# A minibinder at the exposed strand of molybdopterin synthase

## The starting design

The starting design is a 91-residue minibinder that lays its first strand along a strand of its target, molybdopterin synthase catalytic subunit 1 from Actinomycetes, and rests its second helix on the adjoining surface. All structures and binding effects described here are computed, not measured.

Target sequence: MSTVRLVDVRDTALSLDEVFTAVRDPHAGGVALFVGTVRDHDGGQDVSALSYSAHPSAVERLREVAERVAAEEDVVAVAAVHRVGDLQIGDLAVVVGVSAAHRAEAFVGARRLIDELKAEVPVWKHQTFETGDAVWVGAC

Starting binder sequence: GSVFPEVFDSDEDDENLRDVLIFVEDPDDSVNVVKELLSIVFKHYKKFKSITILIDSSSAKKKIEKFLEKLKKKAGDEDRISYSIYVVSKQ

Modelled complex:
């Protein structure tokens, strides 16, 4: 079975259960889960609407990151999904799961995957404030 | 029916327990996300060794502890599950 179990960039709500289930494995004593949500404040203003846009290559870049982590870290399974489109405050923007034989390796793999996807995957967010103003924020 | 799940208690060793680490990056409301994750984890795993939760909001800690104790009681495994909740500052 492939170490990279799930990679997707989608415009529907993310499933925590899907990611957790994707990285479960009888050989994995440790599972690490990371979740990033949509913030309700940015720059001191209340946010009323938020969307994510992605370059057409985003899913391929996310897969490259996941494959690199899977190849270089001592892990059993890797999953990463990112949401695009219109989101509300509190919606899930990104979910990562990494399982490994032991919890230390699962944590290291998950931390690396999160850091590298934030640096390398071309997504950005567009925020609308309650005043009606709008701003674009770079990938993150 | 399956003979093995019903007839044998083939899992007699305690080392079939799982470690779960949850990290939530939500500066405004990590409580709801953590509650959902814990509910999912308790739905799928029946035996735990430890649950470690890293959050970036100190105000959420007591609420998460209260919810986790409720889940442990409902699962009937109150004394077997250890947990730690850490508030981490992002550098």

In strand 1 of the binder, Asp19, Leu21, Phe23 and Glu25 form a ladder of backbone hydrogen bonds with the target from Gly29 to Thr37. Their side chains meet target Arg103, Phe107, Phe34 and Lys118, respectively. In helix 2, binder Leu37, Ile40 and Val41 cover a hydrophobic patch around target Leu16 and Phe20, while binder Lys43 and His44 reach a charged rim formed by target Asp17 and Arg24. Each mutant is built on, and compared with, the best design so far, called the baseline.

## Strand 1 and the helix beside it

The first mutant, L21Y+I40L, is predicted to destabilize the complex. Binder Tyr21 keeps the leucine's backbone pairing and its packing against target Ala32 and Phe107, and also reaches Arg103. In the helix, binder Leu40 loses target Phe20, and binder Leu37 parts from target Val35. Moving the branch point of the side chain at position 40 may loosen the helix, although the tyrosine could equally be responsible.

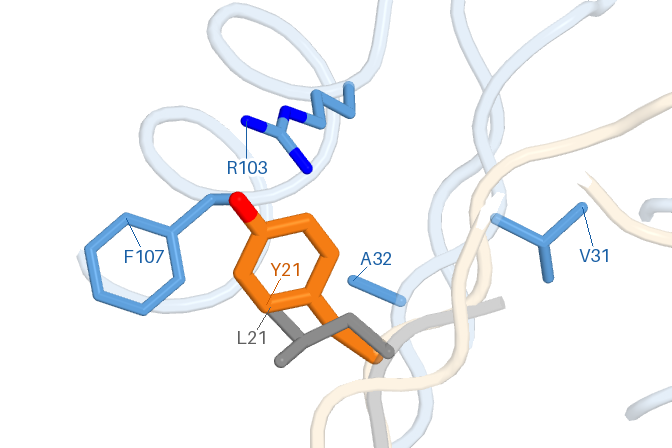
L21Y beside target Val31, Ala32, Arg103 and Phe107, with the old side chain in gray, the new one in orange and target residues in blue. Dashes in these pictures mark polar contacts in a single prediction; the description keeps to bonds found in a majority of the models.

R18D+L21Y+I40L also scores below the baseline. Binder Arg18 hydrogen-bonds to the backbone of target Ala28, whereas the shorter aspartate only grazes Gly29. Binder Tyr21 now forms a hydrogen bond with target Arg103 but leaves Phe107, and binder Leu40 again misses target Phe20. Reversing the charge at position 18 does not rescue the other two mutations.

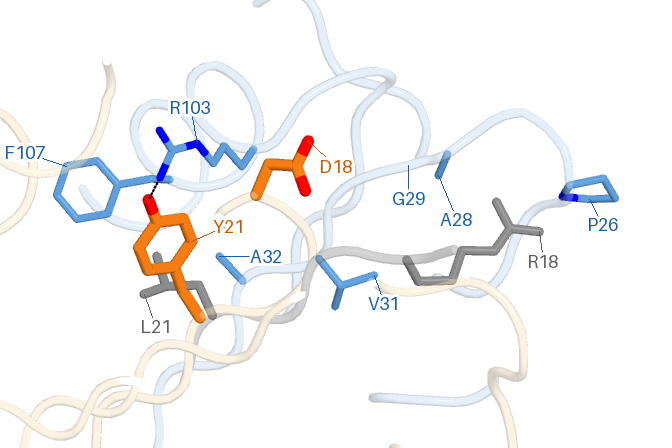
L21Y and R18D with target residues including Ala28, Gly29, Arg103 and Phe107.

F23Y+K47Q is predicted to be deleterious, though with some uncertainty. Binder Tyr23 lies against target Phe34 as the phenylalanine does, and binder Gln47 brushes target Arg24 where the lysine has no lasting partner. Elsewhere, binder Phe4 and Phe8 gain packing around target Phe107, but binder Leu37, His44 and Tyr45 lose interactions with target Val35, Asp17 and Phe20, respectively. These losses along the helix side may outweigh the gains.

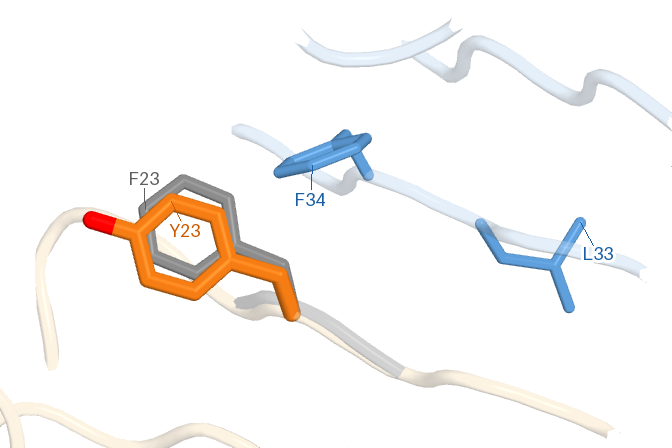
F23Y next to target Leu33 and Phe34.

The mutant D19W+L21Y scores below the baseline. The large indole of binder Trp19 spreads over target Gly29 to Val31, His102, Arg103 and Ala106, yet the aspartate's backbone bond to Val31 disappears. Binder Tyr21 again lacks the leucine's contact with target Phe107. Added bulk here seems to buy surface at the expense of regular strand pairing.

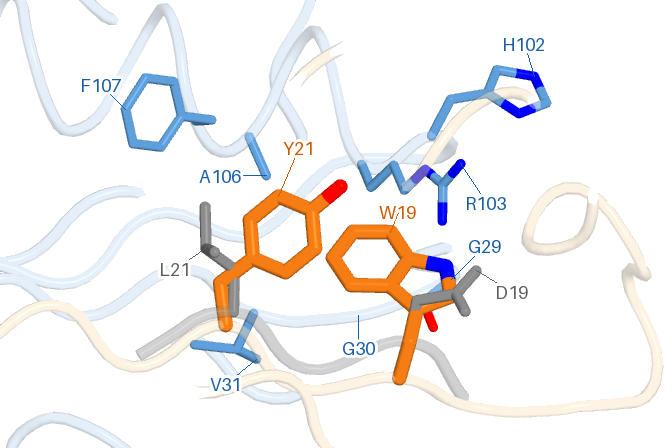
D19W and L21Y among target residues including Gly29, Val31, His102, Arg103 and Phe107.

## The ends of the strand and their neighbours

D19N+E25A+K43L is predicted to destabilize the complex severely. The binder can no longer be placed reliably, so only the original contacts can be interpreted. Binder Glu25 and Lys43 form salt bridges with target Lys118 and Asp17, and binder Asp19 lies against target Arg103. Neutralizing all three plausibly removes charge complementarity that orients the binder, but their separate shares are unknown.

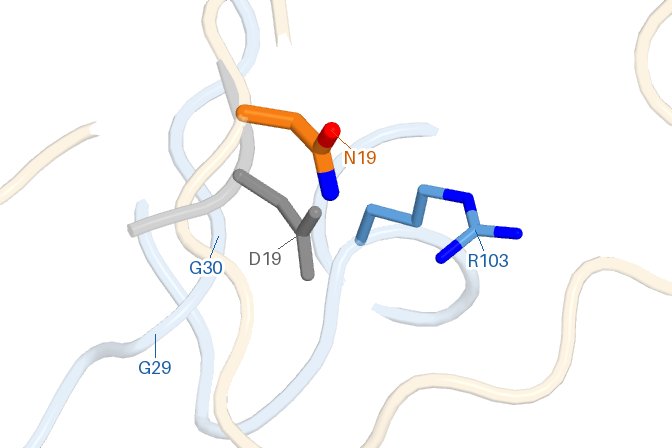
D19N near target Gly29, Gly30 and Arg103.

E25A+L37D scores far below the baseline and likewise yields no dependable arrangement. Alanine is too short to reproduce the packing of binder Glu25 on target Phe34, and cannot pair with Lys118. Aspartate at binder position 37 brings a charge to where leucine covers target Leu16 and Val35. Burying an unpaired carboxylate is generally costly, so either mutation could contribute.

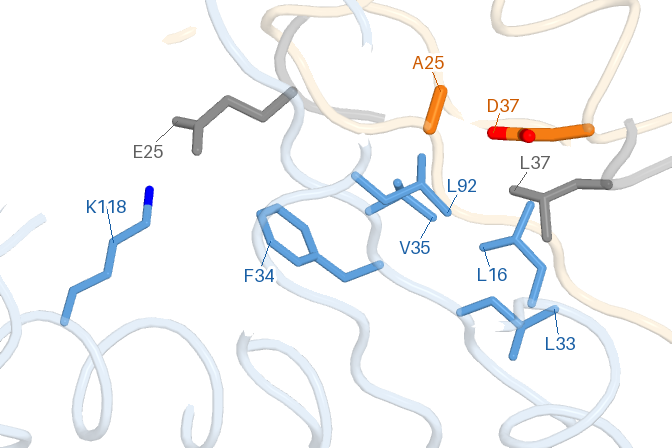
L37D and E25A, laid onto the earlier design's pose, with target residues including Leu16, Phe34, Val35 and Lys118.

For V24I+E25V+D28P, the predicted effect is deleterious. The binder shifts, and its Ile24, replacing a valine at the margin of the interface, takes up the backbone pairing with target Leu33 and Val35 that belongs to position 23 in the baseline. Binder Val25 loses the salt bridge to target Lys118, and binder Pro28 lacks the aspartate's hydrogen bond to the backbone of target Asp40. Binder Arg18 and Asp19 also lose contacts, which suggests that the strand slips into a less favorable register.

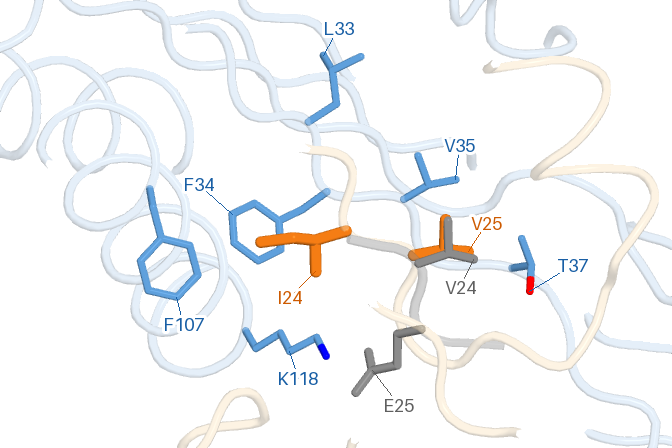
E25V and V24I with target residues including Leu33, Phe34, Val35 and Lys118.

N16D+F23Y+D26N is predicted to stabilize the complex, and all three mutations enter the baseline. Whereas binder Asp26 engages only target Thr37, Asn26 hydrogen-bonds to that residue's backbone and also bonds to and packs against Arg39. An amide can both donate and accept hydrogen bonds, which may suit this end of the strand. Binder Tyr23 preserves the phenylalanine's contacts, and position 16 has no persistent partner before or after. Binder Tyr45 gains target Val31, while binder Asp28 and Leu37 lose some packing. Asn26 offers the most visible explanation, but its effect is not isolated.

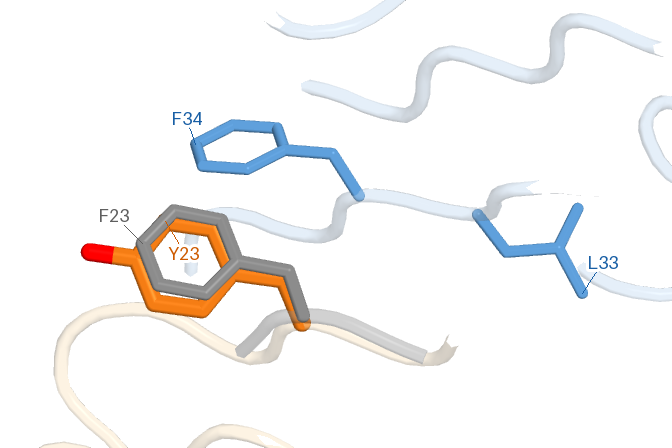
F23Y alongside target Leu33 and Phe34.

Against this new baseline, Y23L+N26D is predicted to be strongly deleterious. Binder Leu23 retains the backbone pairing and still touches target Phe34, but the restored Asp26 makes only glancing contact with target Thr37 and Arg39. Packing between binder Val20 and target Val31, present in the baseline, is also lost. The result fits a preference for asparagine at position 26, although removing the aromatic ring at position 23 may matter too.

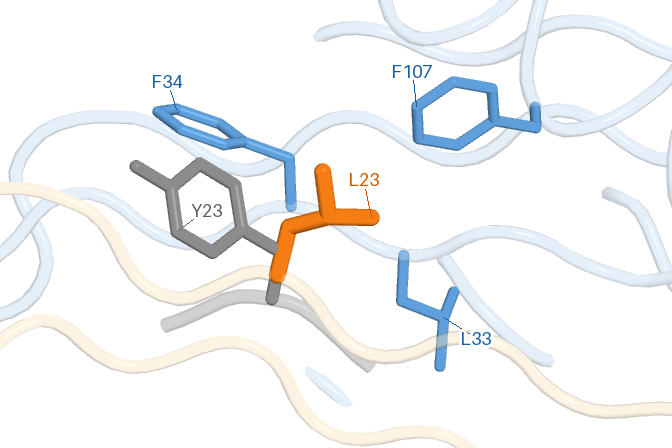
Y23L with target Leu33, Phe34 and Phe107.

## The hydrophobic patch and the surrounding charges

E15P+H44F scores above the baseline, and both mutations are carried forward. Binder Phe44 gives up the histidine's hydrogen bonds to target Asp17 and Arg24 while keeping its packing against Phe20 and Arg24. A nonpolar ring may be a better partner for an aromatic side chain and the aliphatic stem of an arginine. Binder Pro15, like the glutamate before it, makes no sustained contact, but it could help by stiffening its loop.

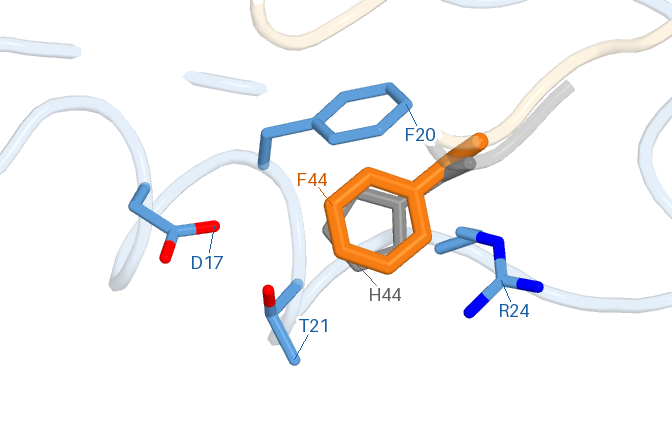
H44F beside target Asp17, Phe20, Thr21 and Arg24.

A large destabilization is predicted for D19H+D29T. In the current baseline, binder Asp19 forms a salt bridge with target Arg103, and histidine replaces this with a hydrogen bond. Binder Thr29 gains packing on target Asp40 and Ile89, but binder Glu25 loses its backbone pairing with target Thr37, and binder Val20 and Val33 lose their packing. The new contacts apparently cannot compensate for a missing charge pair and a frayed strand.

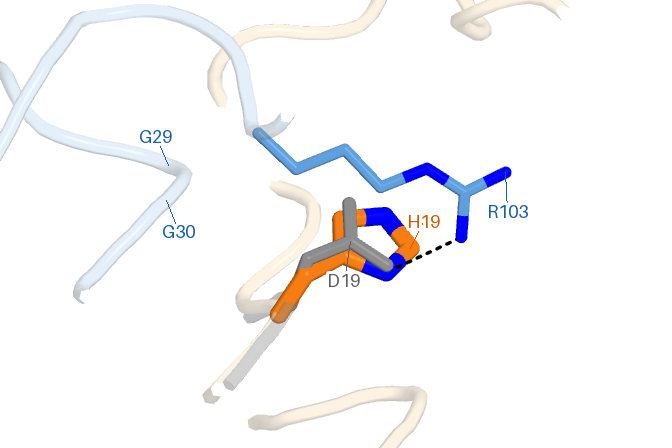
D19H near target Gly29, Gly30 and Arg103.

I22M+Y23Q+L37G is predicted to be deleterious. Binder Met22 is as peripheral to target Leu33 as the isoleucine is, and binder Gln23 keeps the backbone bonds and the contact with target Phe34, though without an aromatic face. Binder Gly37 has no side chain with which to cover target Leu16, and glycine also tends to weaken helices. Reduced hydrophobic packing is a reasonable explanation, despite a new contact between binder Val24 and target Val35.

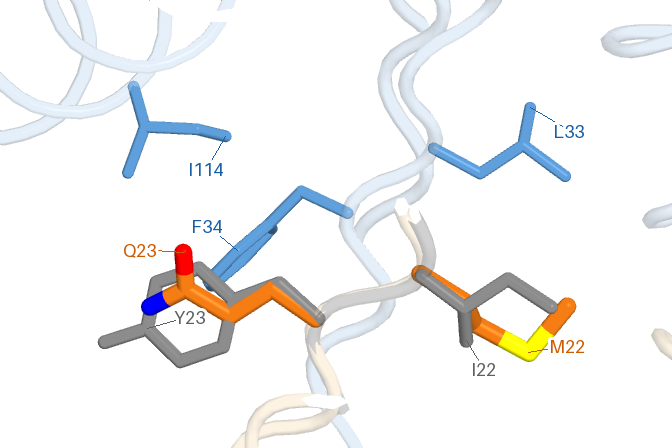
Y23Q and I22M with target Leu33, Phe34 and Ile114.

K43R+K47Q scores far below the baseline. Neither lysine holds a steady contact in the baseline, whereas binder Arg43 forms a salt bridge with target Asp17 and binder Gln47 a hydrogen bond with target Arg24. Other contacts appear too, including a salt bridge from binder Glu12 to target Arg103. However, binder Tyr45 leaves target Phe20, binder Val20 leaves target Val31, and the backbone pairing at binder Glu25 is partly undone. The peripheral gains may come at the cost of the central fit.

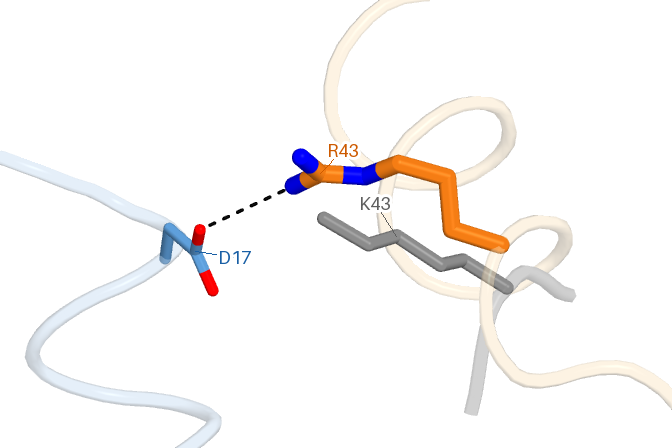
K43R and target Asp17.

The pair D19H+K47Q is predicted to destabilize the complex greatly. Binder His19 stays against target Arg103 without the salt bridge, and binder Gln47 again bonds to target Arg24. Around target Phe20, binder Ile40 and Tyr45 give way to Val20 and Phe48. Every Gln47 mutant so far loses this Tyr45 contact, which hints that the glutamine disturbs the loop following helix 2.

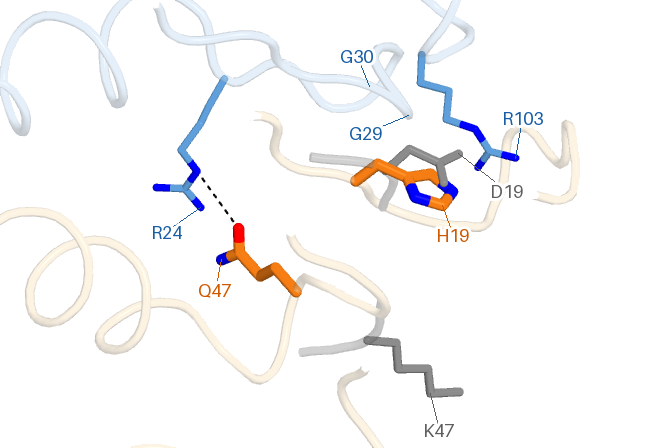
D19H and K47Q with target Arg24, Gly29, Gly30 and Arg103.

K49R+K70L is predicted to be highly deleterious. Neither original lysine engages the target consistently, and binder Leu70, in helix 3, does not either. Binder Arg49 comes close to target Arg103, where repulsion is plausible, and binder Val20, Val33 and Tyr45 lose packing on the target strand. These changes only partly explain so large an effect.

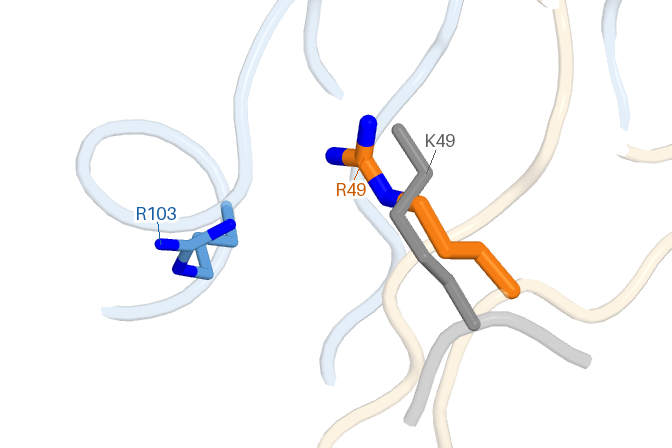
K49R near target Arg103, with the old binder laid onto the new pose.

With D19L+V33H+E36W, the design scores far below the baseline, and its position on the target becomes uncertain. Leucine cannot keep the salt bridge from binder Asp19 to target Arg103. Binder Val33 and Glu36 normally rest on target Val35 and Leu16, and larger rings at these positions may crowd the helix away from the surface.

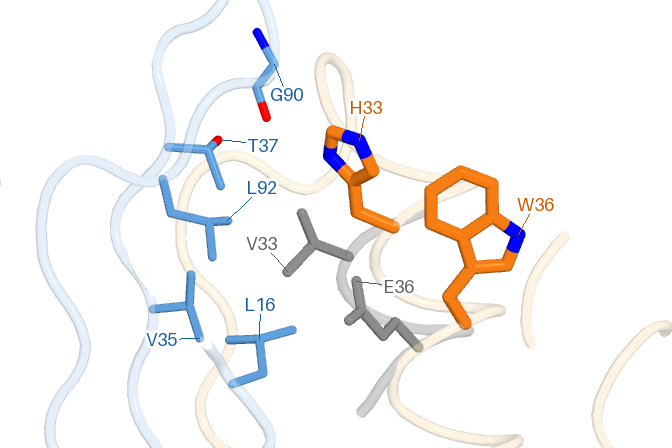
V33H and E36W, laid onto the earlier design's pose, with target residues including Leu16, Val35 and Leu92.

D19H+K43R is predicted to destabilize the complex. Binder His19 again trades the salt bridge with target Arg103 for a hydrogen bond, binder Arg43 gains a salt bridge with target Asp17, and binder Val20 loses target Val31. A charge pair on the helix seems not to substitute for one on the strand. The penalty is smaller than when either mutation accompanies K47Q, consistent with a cost from that glutamine.

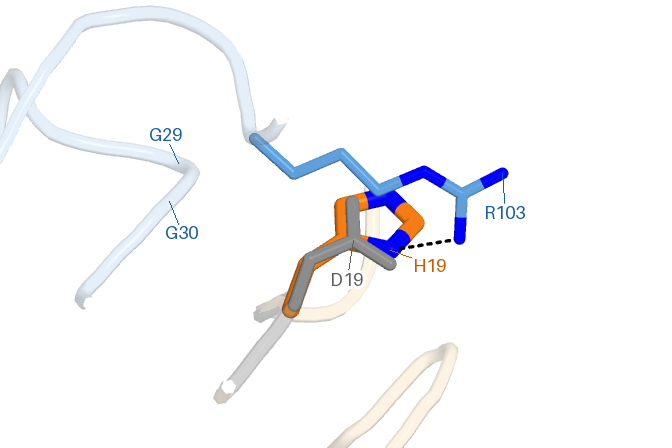
D19H beside target Gly29, Gly30 and Arg103.

## The interface as a whole

The best design carries E15P+N16D+F23Y+D26N+H44F. It scores far above the starting design, and its interface is predicted with confidence.

Final binder sequence: GSVFPEVFDSDEDDPDLRDVLIYVENPDDSVNVVKELLSIVFKFYKKFKSITILIDSSSAKKKIEKFLEKLKKKAGDEDRISYSIYVVSKQ

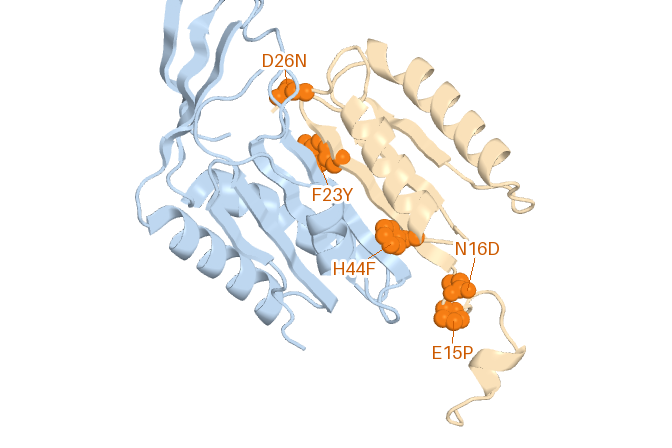
The whole final complex, with the target in pale blue, the binder in pale orange and the side chains that differ from the start as orange spheres.

The predictions favor a binder whose positions 19, 21, 23 and 25 pair in register with the target from Gly29 to Thr37. Because the mutations come in groups, individual preferences remain inferences. Along the binder strand, they point to aspartate at 19 for target Arg103, leucine at 21 for target Ala32 and Phe107, an aromatic ring at 23 for target Phe34, and glutamate at 25 for target Lys118. Asparagine at 26 suits target Thr37 and Arg39. Packing of binder Val20 on target Val31 also appears worth preserving, since many lower-scoring mutants lose it.

On the helix side, the predictions favor a hydrophobic face, with binder Val33, Leu37, Ile40 and Val41 covering target Val35, Leu16 and Phe20, and aromatic rings at binder positions 44 and 45 against target Phe20 and Arg24. They disfavor designs that remove the acids at 19 or 25, enlarge 21, 33 or 36, put a charge or glycine at 37, introduce glutamine at 47, or bring more positive charge toward target Arg103. Extra polar contacts at the rim bring no predicted benefit when the strand pairing or the hydrophobic packing loosens with them.